The target is acyl carrier protein from Lactobacillales.

Target sequence: MLPTNTTVEIVSQLLVERFGVDENKVGNDLVFSRDLGADSLDIIEVVMQLEDKFEIRIADDDLENIQTMGDLVRIIDHEVASK

Starting nanobody, numbered sequentially along the chain: ELQLVESGGGLVQAGGSLTVSCAASGFTSSIYAMGWSRQAPGKERELVAAILGLRHTYYADTVKGRFTISRDNAKNTLYLQMNSLKPEDTAMYYCAAGLYDPGRGRFSDIDYWGQGTQVTVSG

In silico complex, binder last:
């Protein structure tokens, strides 16, 4: 089980570290393609790191629907709650 | 060291099918991702399909629904089944592999490529 950090905080830190972006510019409205230049492969790789961190598995069909950081956070929260 | 050897390329009629294979040897236990890229004459190399972490698959839009990637971990062999082939699929097909590094686990940073196998689609 992860410590009491929120999903938003954990995802934000990962995006800052992976993409080298300013922490003040990450948030639920962040659009992966527009704001990070991330393609679908980048998104899959981010998801894999988060699956390991949260000890969850996210289906490929759900990955296709991720456009924003908020989309990713919602999917993670849903999977964590369903454990 | 990791070595990748492709095989199975050839000439095929449009609408036909072909399977290409990639045998991996060496430091195979650390493989994080495997995939197929292709390059047609005068074009940039294009990632076609990949398996990441043995659990997520990627397909380029141009091949989705027609190509299927699979991996036999016991044999360290990657396959690409190509159906409904079009002349536009004509290219040199390269196997690629990346080793696991949690801080660098990105397929585009992969250091290992095979020599390629030619697929030619006539029609």
């Amino acid at each position: 089980m992860l410590p009491t950090n929120t999903t938003v905080e954990i995802v934000s830190q990962l995006l800052v570290e992976r993409f080298g972006v300013d922490e003040n510019k990450v948030g639920n409205d962040l659009v992966f393609s527009r704001d990070l230049g991330a393609d679908s492969l980048d998104i899959i790789e981010v998801v894999m790191q988060l699956e390991d961190k949260f000890e969850i598995r996210i289906a490929d069909d759900d990955l296709e629907n991720i456009q924003t950081m908020g989309d990713l956070v919602r999917i993670i929260d849903h999977e964590v709650a369903s454990k | 060291e990791l070595q990748l050897v492709e095989s199975g390329g050839g000439l095929v009629q449009a609408g036909g099918s072909l399977t290409v294979s990639c045998a991996a040897s060496g430091f195979t236990s650390s493989i994080y991702a495997m995939g197929w890229s292709r390059q047609a004459p005068g074009k940039e190399r294009e990632l076609v399909a990949a398996i990441l972490g043995l659990r997520h698959t990627y397909y380029a839009d141009t091949v989705k629904g027609r190509f299927t990637i699979s991996r036999d971990n016991a044999k360290n062999t990657l396959y690409l089944q190509m159906n409904s082939l079009k002349p536009e699929d004509t290219a040199m097909y390269y196997c690629a592999a990346g080793l696991y590094d949690p801080g660098r686990g990105r397929f585009s940073d992969i250091d290992y490529w095979g020599q390629g196998t030619q697929v030619t689609v006539s029609g």

All structures and binding outcomes here are computational predictions, and none has been measured.

## Mutant 1

What does Tyr58Gln + Phe107Leu do to the starting binder?

Result: Predicted affinity is much lower, so the start remains the running best. Tyr58 in CDR2 grazes target Ser40 and Ile44, while Phe107 in CDR3 hydrogen-bonds through its backbone to target Glu45. The mutant has no reliable pose, and neither lost aromatic ring can be blamed separately.

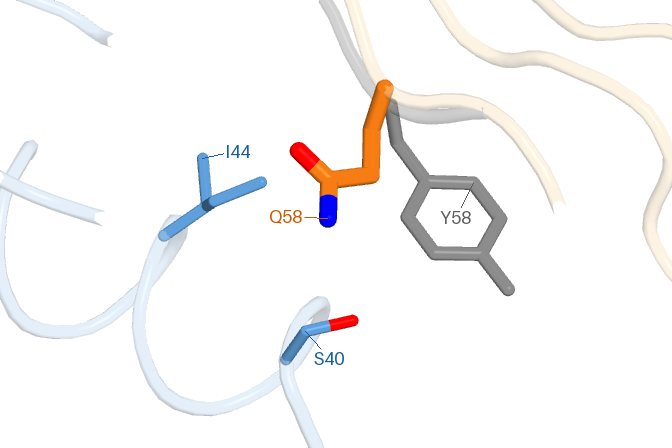
Tyr58Gln on the starting pose, with the old side chain gray, the new one orange, and target Ser40 and Ile44 blue. In every panel, a dashed line is a polar contact in that particular model; only those that persist from model to model count as bonds in the text.

## Mutant 2

How does the binder fare with Tyr32Met + His56Tyr?

Result: The pair gives much lower predicted affinity. Tyr32 in CDR1 rests against target Met48. His56 in CDR2 nestles among target Ile44, Met48, Glu51 and Leu63 and hydrogen-bonds to Glu51 and Asp60. With both replaced, the binder cannot be placed with confidence.

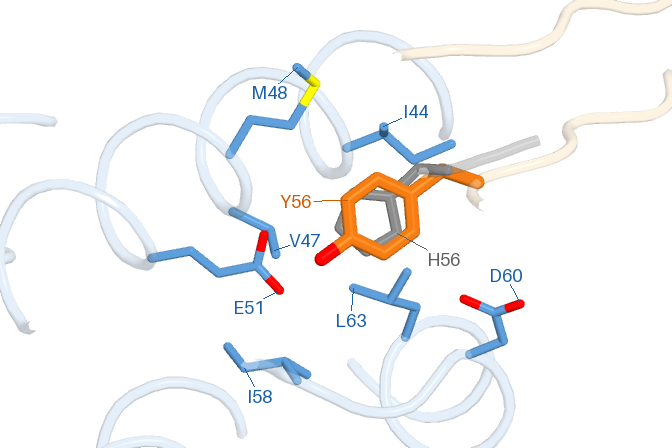
His56Tyr beside target Ile44, Met48, Glu51 and Asp60.

## Mutant 3

What follows from Arg55Gln + Phe107Ile?

Result: Predicted affinity is about the same, and the pair is not kept. In CDR2, Gln55 trades arginine's salt bridges with target Glu51 and Asp52 for a hydrogen bond to Glu51. It also removes a positive charge near target Arg57, which may compensate. Ile107 keeps the backbone bond to target Glu45 and adds contact with Leu41.

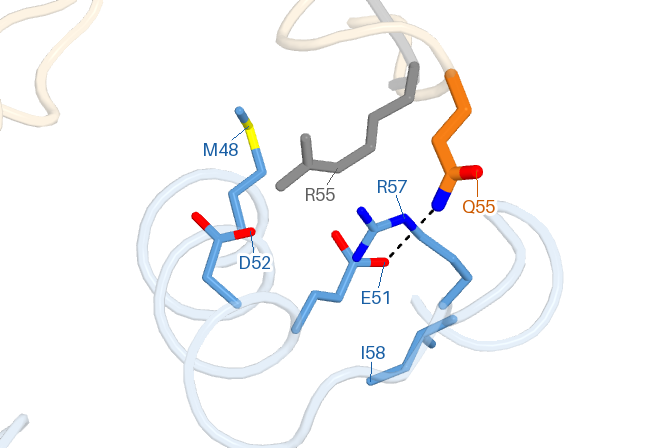
Arg55Gln near target Glu51, Asp52 and Arg57.

## Mutant 4

What does His56Tyr do alone?

Result: It lowers predicted affinity and leaves the pose uncertain. The larger phenol probably fits poorly where histidine combines packing with hydrogen bonding. The drop is smaller than in mutant 2, suggesting that Tyr32Met adds its own cost there.

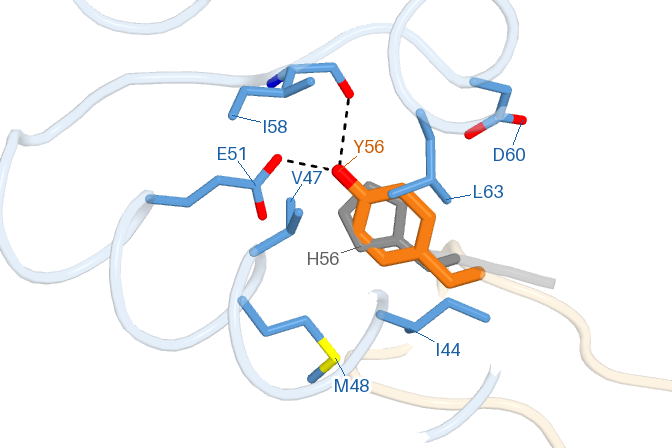
His56Tyr among target Met48, Glu51, Asp60 and Leu63.

## Mutant 5

Does removing a hydroxyl with Tyr58Phe matter?

Result: Predicted affinity barely moves, and Tyr58 stays. Phenylalanine settles against target Ile44, which tyrosine only brushes, so the hydroxyl appears dispensable here.

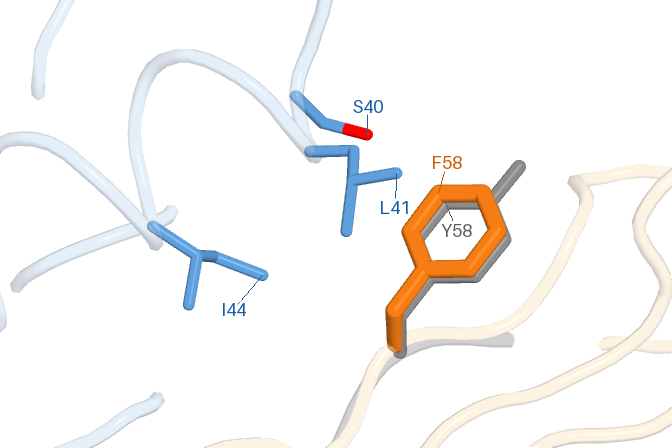
Tyr58Phe with target Ser40, Leu41 and Ile44.

## Mutant 6

What happens when CDR2 takes Leu52Tyr + Tyr58Leu?

Result: Predicted affinity is lower, with no dependable pose. Leu52 lies against the hydrophobic target residues Leu41 and Met48. Tyrosine may crowd that spot, although losing the ring at binder position 58 could also contribute.

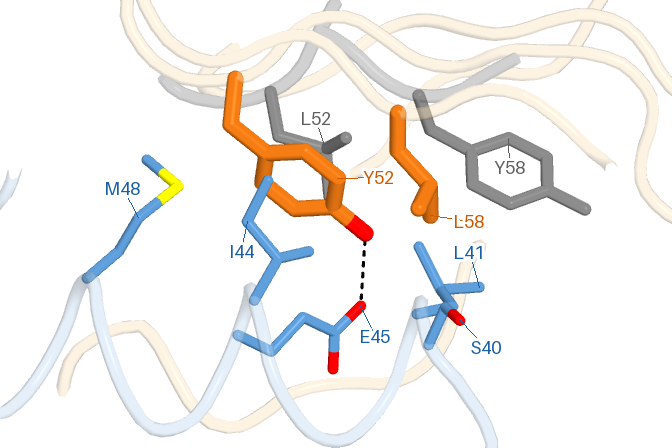
Leu52Tyr + Tyr58Leu facing target Leu41, Ile44 and Met48.

## Mutant 7

What comes of Ala33Gly + Gly105Gln?

Result: Predicted affinity is higher, and this becomes the running best. Position 33 in CDR1 has no lasting target contact before or after. In CDR3, Gln105 retains glycine's light contact with target Arg18 and Glu45 and also reaches Gln49. A longer polar side chain may suit that polar patch, but such faint contacts cannot settle which mutation helps.

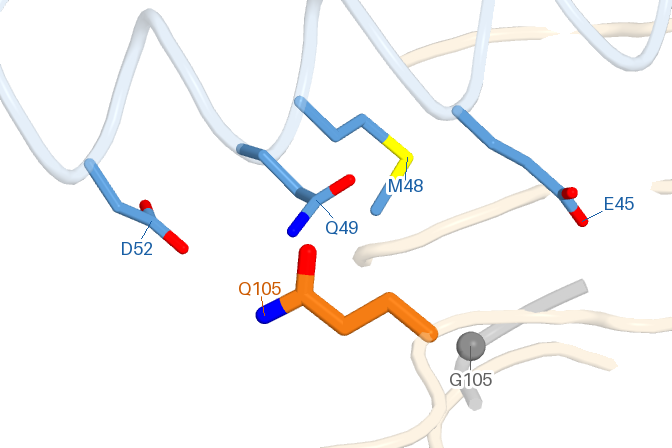
Gly105Gln near target Glu45 and Gln49.

## Mutant 8

How does His56Asn + Gln105His compare with the running best?

Result: Its predicted affinity is much lower, and its placement is unresolved. Asparagine can hydrogen-bond but lacks the ring that His56 sets against target Ile44 and Met48. That may matter more than altering the lightly engaged Gln105, though the effects are not separated.

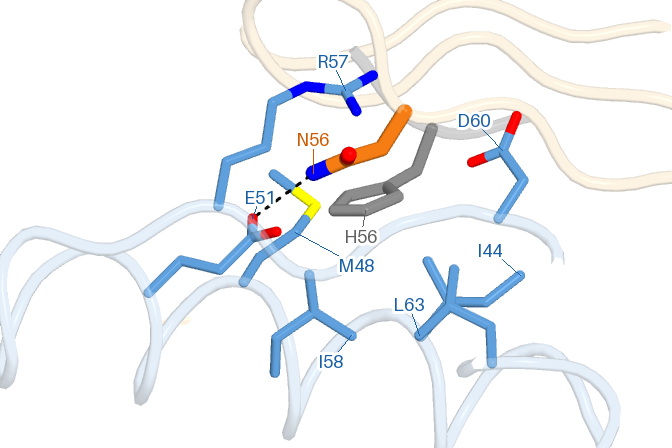
His56Asn amid target Ile44, Met48, Glu51 and Asp60.

## Mutant 9

What is the effect of Leu52Tyr + Phe107Gln?

Result: Predicted affinity falls far lower, and no clear pose emerges. Tyrosine may again be too bulky where Leu52 meets target Met48. Glutamine could in principle keep Phe107's backbone bond to target Glu45, so any cost there may come from losing a hydrophobic side chain.

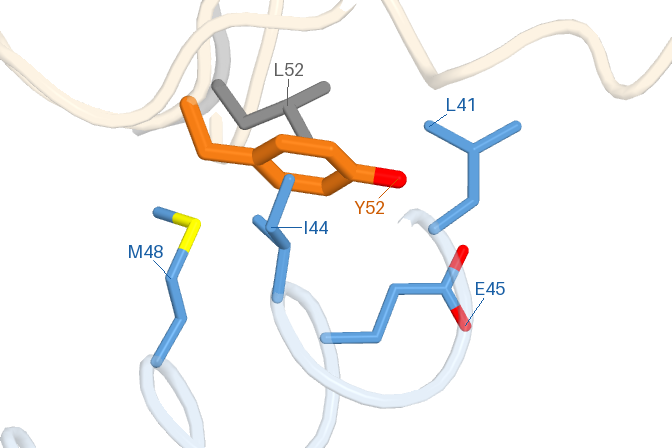
Leu52Tyr beside target Leu41, Glu45 and Met48.

## Mutant 10

Does Asp101Ser in CDR3 make a difference?

Result: Predicted affinity is higher, and Ser101 joins the running best. Neither residue touches the target consistently, so contacts do not explain the gain. Removing a negative charge may ease the approach to this acidic protein.

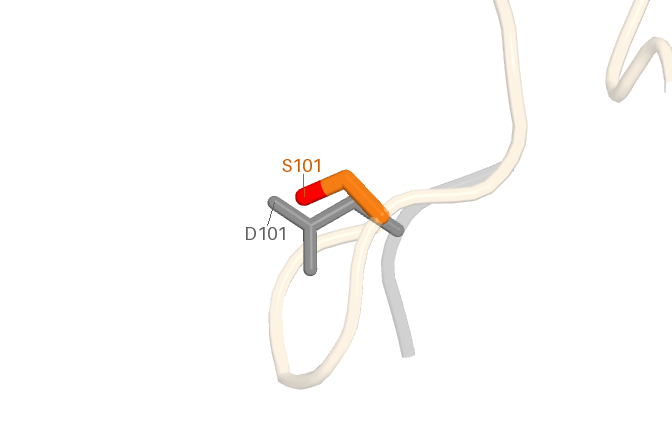
Asp101Ser, with no target residue close enough to draw.

## Mutant 11

Where does Gly53Arg + Arg55Tyr leave the binder?

Result: It has lower predicted affinity. In CDR2, Gly53 only skims target Met48, whereas Arg53 packs against it and forms a salt bridge with Asp52. Binder Arg106 also gains a bridge to target Asp42. Tyr55, however, keeps contact with target Arg57 but loses the bridge to Glu51, and this substitution may outweigh those additions.

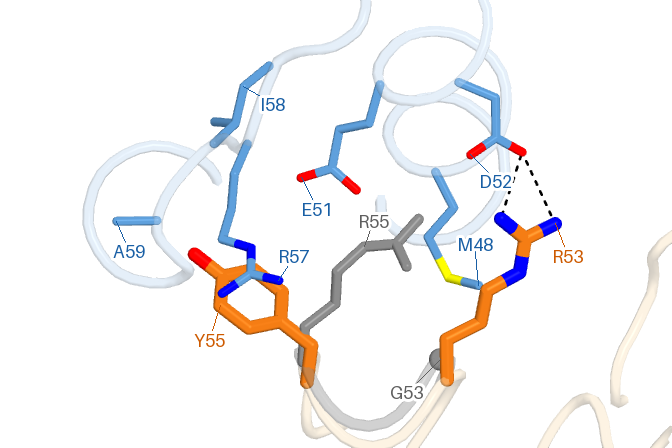
Gly53Arg + Arg55Tyr with target Met48, Glu51, Asp52 and Arg57.

## Mutant 12

What do the charge changes in His56Lys + Arg106Glu bring?

Result: They bring much lower predicted affinity and no trustworthy pose. Arg106 in CDR3 lies along target Arg18 and hydrogen-bonds to its backbone, and glutamate here may be repelled by nearby target Asp42. Flexible Lys56, despite a charge suited to the target's acids, probably cannot reproduce histidine's fit.

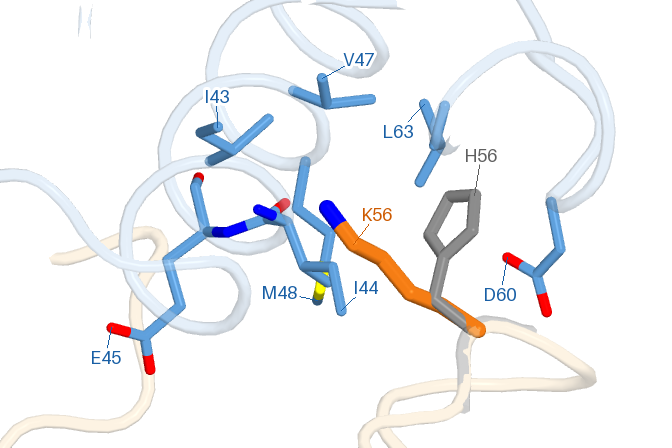
His56Lys on the running best's pose, near target Ile44, Met48 and Asp60.

## Mutant 13

How does Gly53Arg + Tyr100Glu turn out?

Result: With higher predicted affinity, it becomes the running best. Arg53 again meets target Met48 and pairs with Asp52, and binder Arg106 bridges to target Asp42, although binder Tyr32 loses its packing against target Glu45. Position 100 in CDR3 makes no steady contact either way. The salt bridges are a plausible cause, but neither mutation is tested alone.

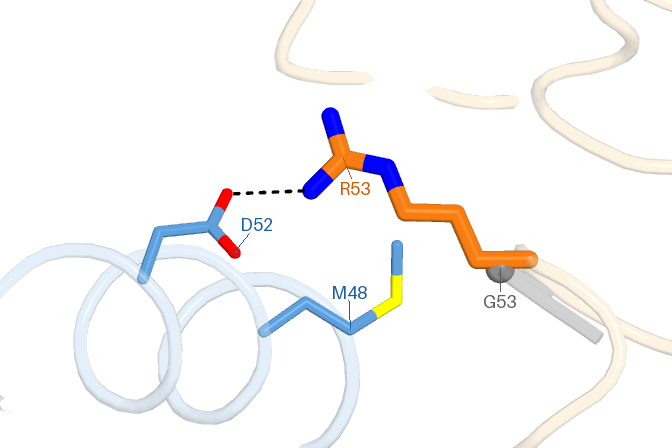
Gly53Arg next to target Met48 and Asp52.

## Mutant 14

What does Leu52Tyr + His56Asp change?

Result: Predicted affinity is far lower, and the binding position becomes uncertain. Asp56 would put a negative charge beside target Glu51 and Asp60, histidine's hydrogen-bond partners, making repulsion likely. Tyr52 may also disturb leucine's fit against target Glu45 and Met48.

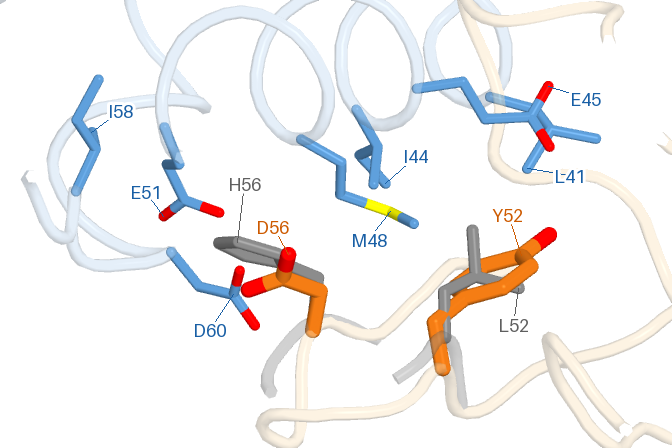
Leu52Tyr + His56Asp on the running best's pose, with target Glu45, Met48, Glu51 and Asp60.

## Mutant 15

How does the binder respond to His56Tyr + Gly98Thr?

Result: Much lower predicted affinity follows. Tyr56 preserves packing with target Ile44 and Met48 and the hydrogen bond to Glu51, but not the bond to Asp60. Binder Thr57 loses its backbone bond to that aspartate and Arg106 its salt bridge, although Arg55 gains a bond to the backbone of target Ile58. Tyrosine may dislodge CDR2 from Asp60, while Thr98 in CDR3, without steady target contact, could act indirectly.

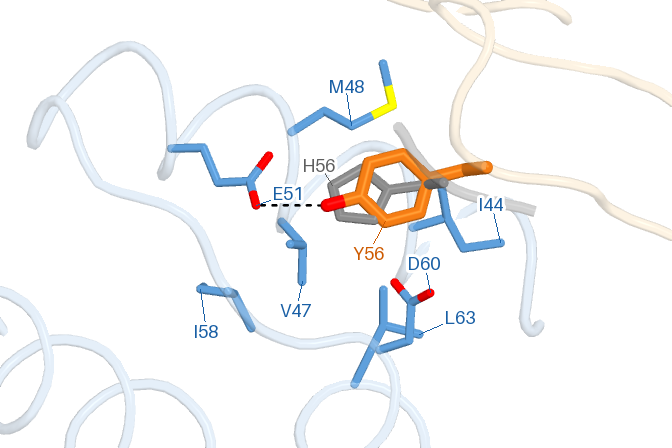
His56Tyr facing target Ile44, Glu51, Ile58 and Asp60.

## Mutant 16

What about Tyr32Asn + Tyr58Phe?

Result: Predicted affinity is sharply lower. Asn32 gives up tyrosine's hydrogen bond to target Glu45 and its contact with Met48, and binder Leu52 and Arg106 lose contacts too. Phe58 still lies against target Leu41 and Ile44 and is neutral in mutant 5, so the shorter side chain at 32 is the likelier cause.

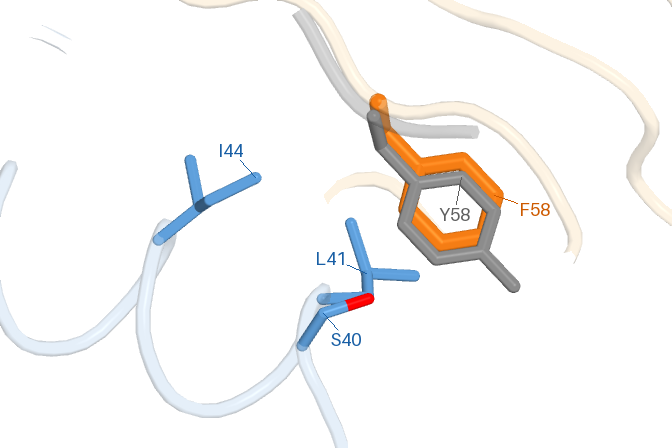
Tyr58Phe alongside target Ser40, Leu41 and Ile44.

## Mutant 17

What does adding a charge with Gln105Arg do?

Result: Predicted affinity is essentially unchanged, so Gln105 stays. Both residues touch target Gln49 and hydrogen-bond through their backbone to Arg18, and the new charge finds no salt-bridge partner.

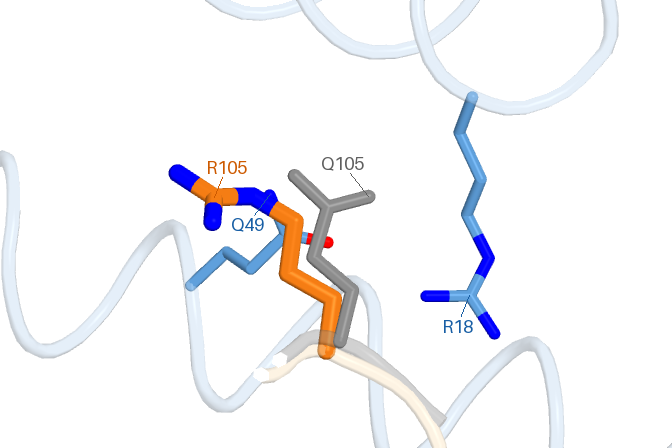
Gln105Arg with target Arg18 and Gln49.

## Mutant 18

How does Thr57Arg in CDR2 fare?

Result: It leaves predicted affinity about level and is not kept. Threonine's side-chain hydrogen bond to target Asp60 disappears while the backbone bond persists, suggesting that the backbone matters more here.

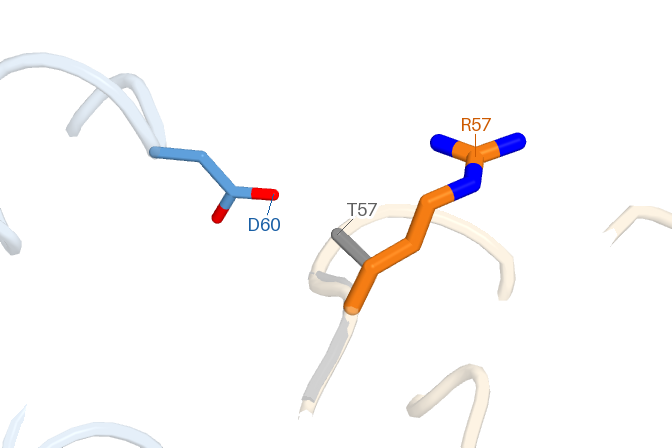
Thr57Arg beside target Asp60.

## Mutant 19

What happens with His56Trp + Arg106Trp?

Result: Predicted affinity ends up much lower. Trp56 lies against target Ile44, Val47, Met48 and Leu63 but loses the hydrogen bonds to Glu51 and Asp60. Trp106 exchanges its links to target Arg18 and Asp42 for contact with Glu45. Binder Arg55 gains polar contacts, while Tyr32 and Thr57 lose hydrogen bonds. Hydrophobic bulk seems a poor substitute for the original polar network.

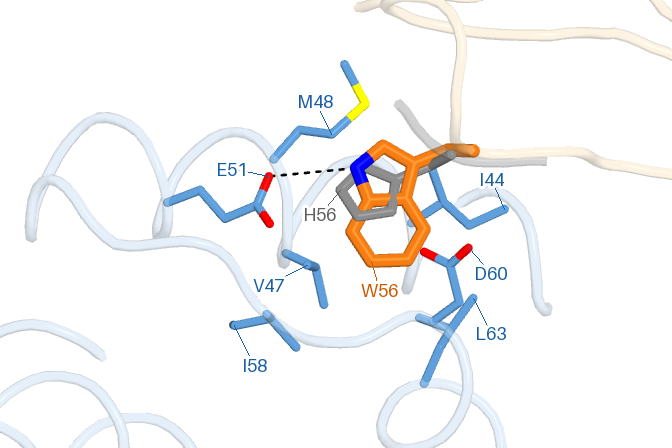
His56Trp among target Ile44, Val47, Met48, Asp60 and Leu63.

## What this target wants

The best design overall is mutant 13, which carries Ala33Gly + Gly53Arg + Tyr100Glu + Asp101Ser + Gly105Gln. Its predicted affinity is much higher than the start's, and its interface is modelled with confidence.

Final sequence: ELQLVESGGGLVQAGGSLTVSCAASGFTSSIYGMGWSRQAPGKERELVAAILRLRHTYYADTVKGRFTISRDNAKNTLYLQMNSLKPEDTAMYYCAAGLESPGRQRFSDIDYWGQGTQVTVSG

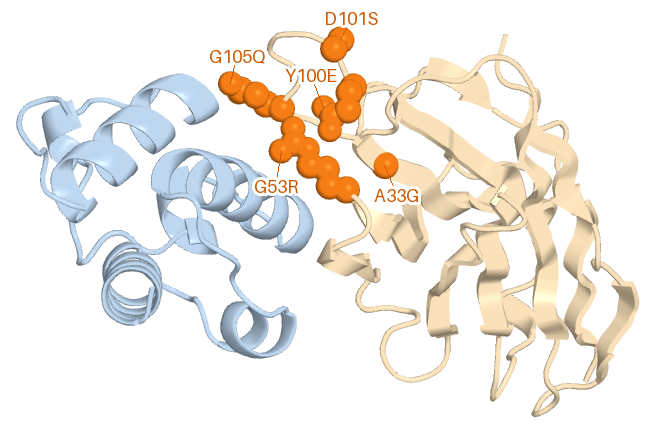
The final complex, with the target pale blue, the binder pale orange and side chains that differ from the start as orange spheres.

The predictions favor a binder that covers the hydrophobic helix face at target Leu41, Ile44 and Met48 while bonding to the surrounding acids. Binder His56 does both, and every mutant that replaces it has lower predicted affinity. Around it, the favored binder residues are Tyr32 against target Glu45 and Met48, Leu52 on the same patch, and tyrosine or phenylalanine at 58.

Arginines at binder positions 53, 55 and 106 pair with target Asp52, Glu51 and Asp42, respectively, although glutamine at 55 is tolerated alongside Ile107. Binder positions 57, 105 and 107 bond through their backbones and accept some side-chain variation, and serine is preferred to aspartate at 101.

The predictions argue against replacing His56, and against combinations that remove the ring at 32, put tyrosine at 52 or 55, or take arginine from 106. Extra arginines that form no salt bridge bring no predicted gain.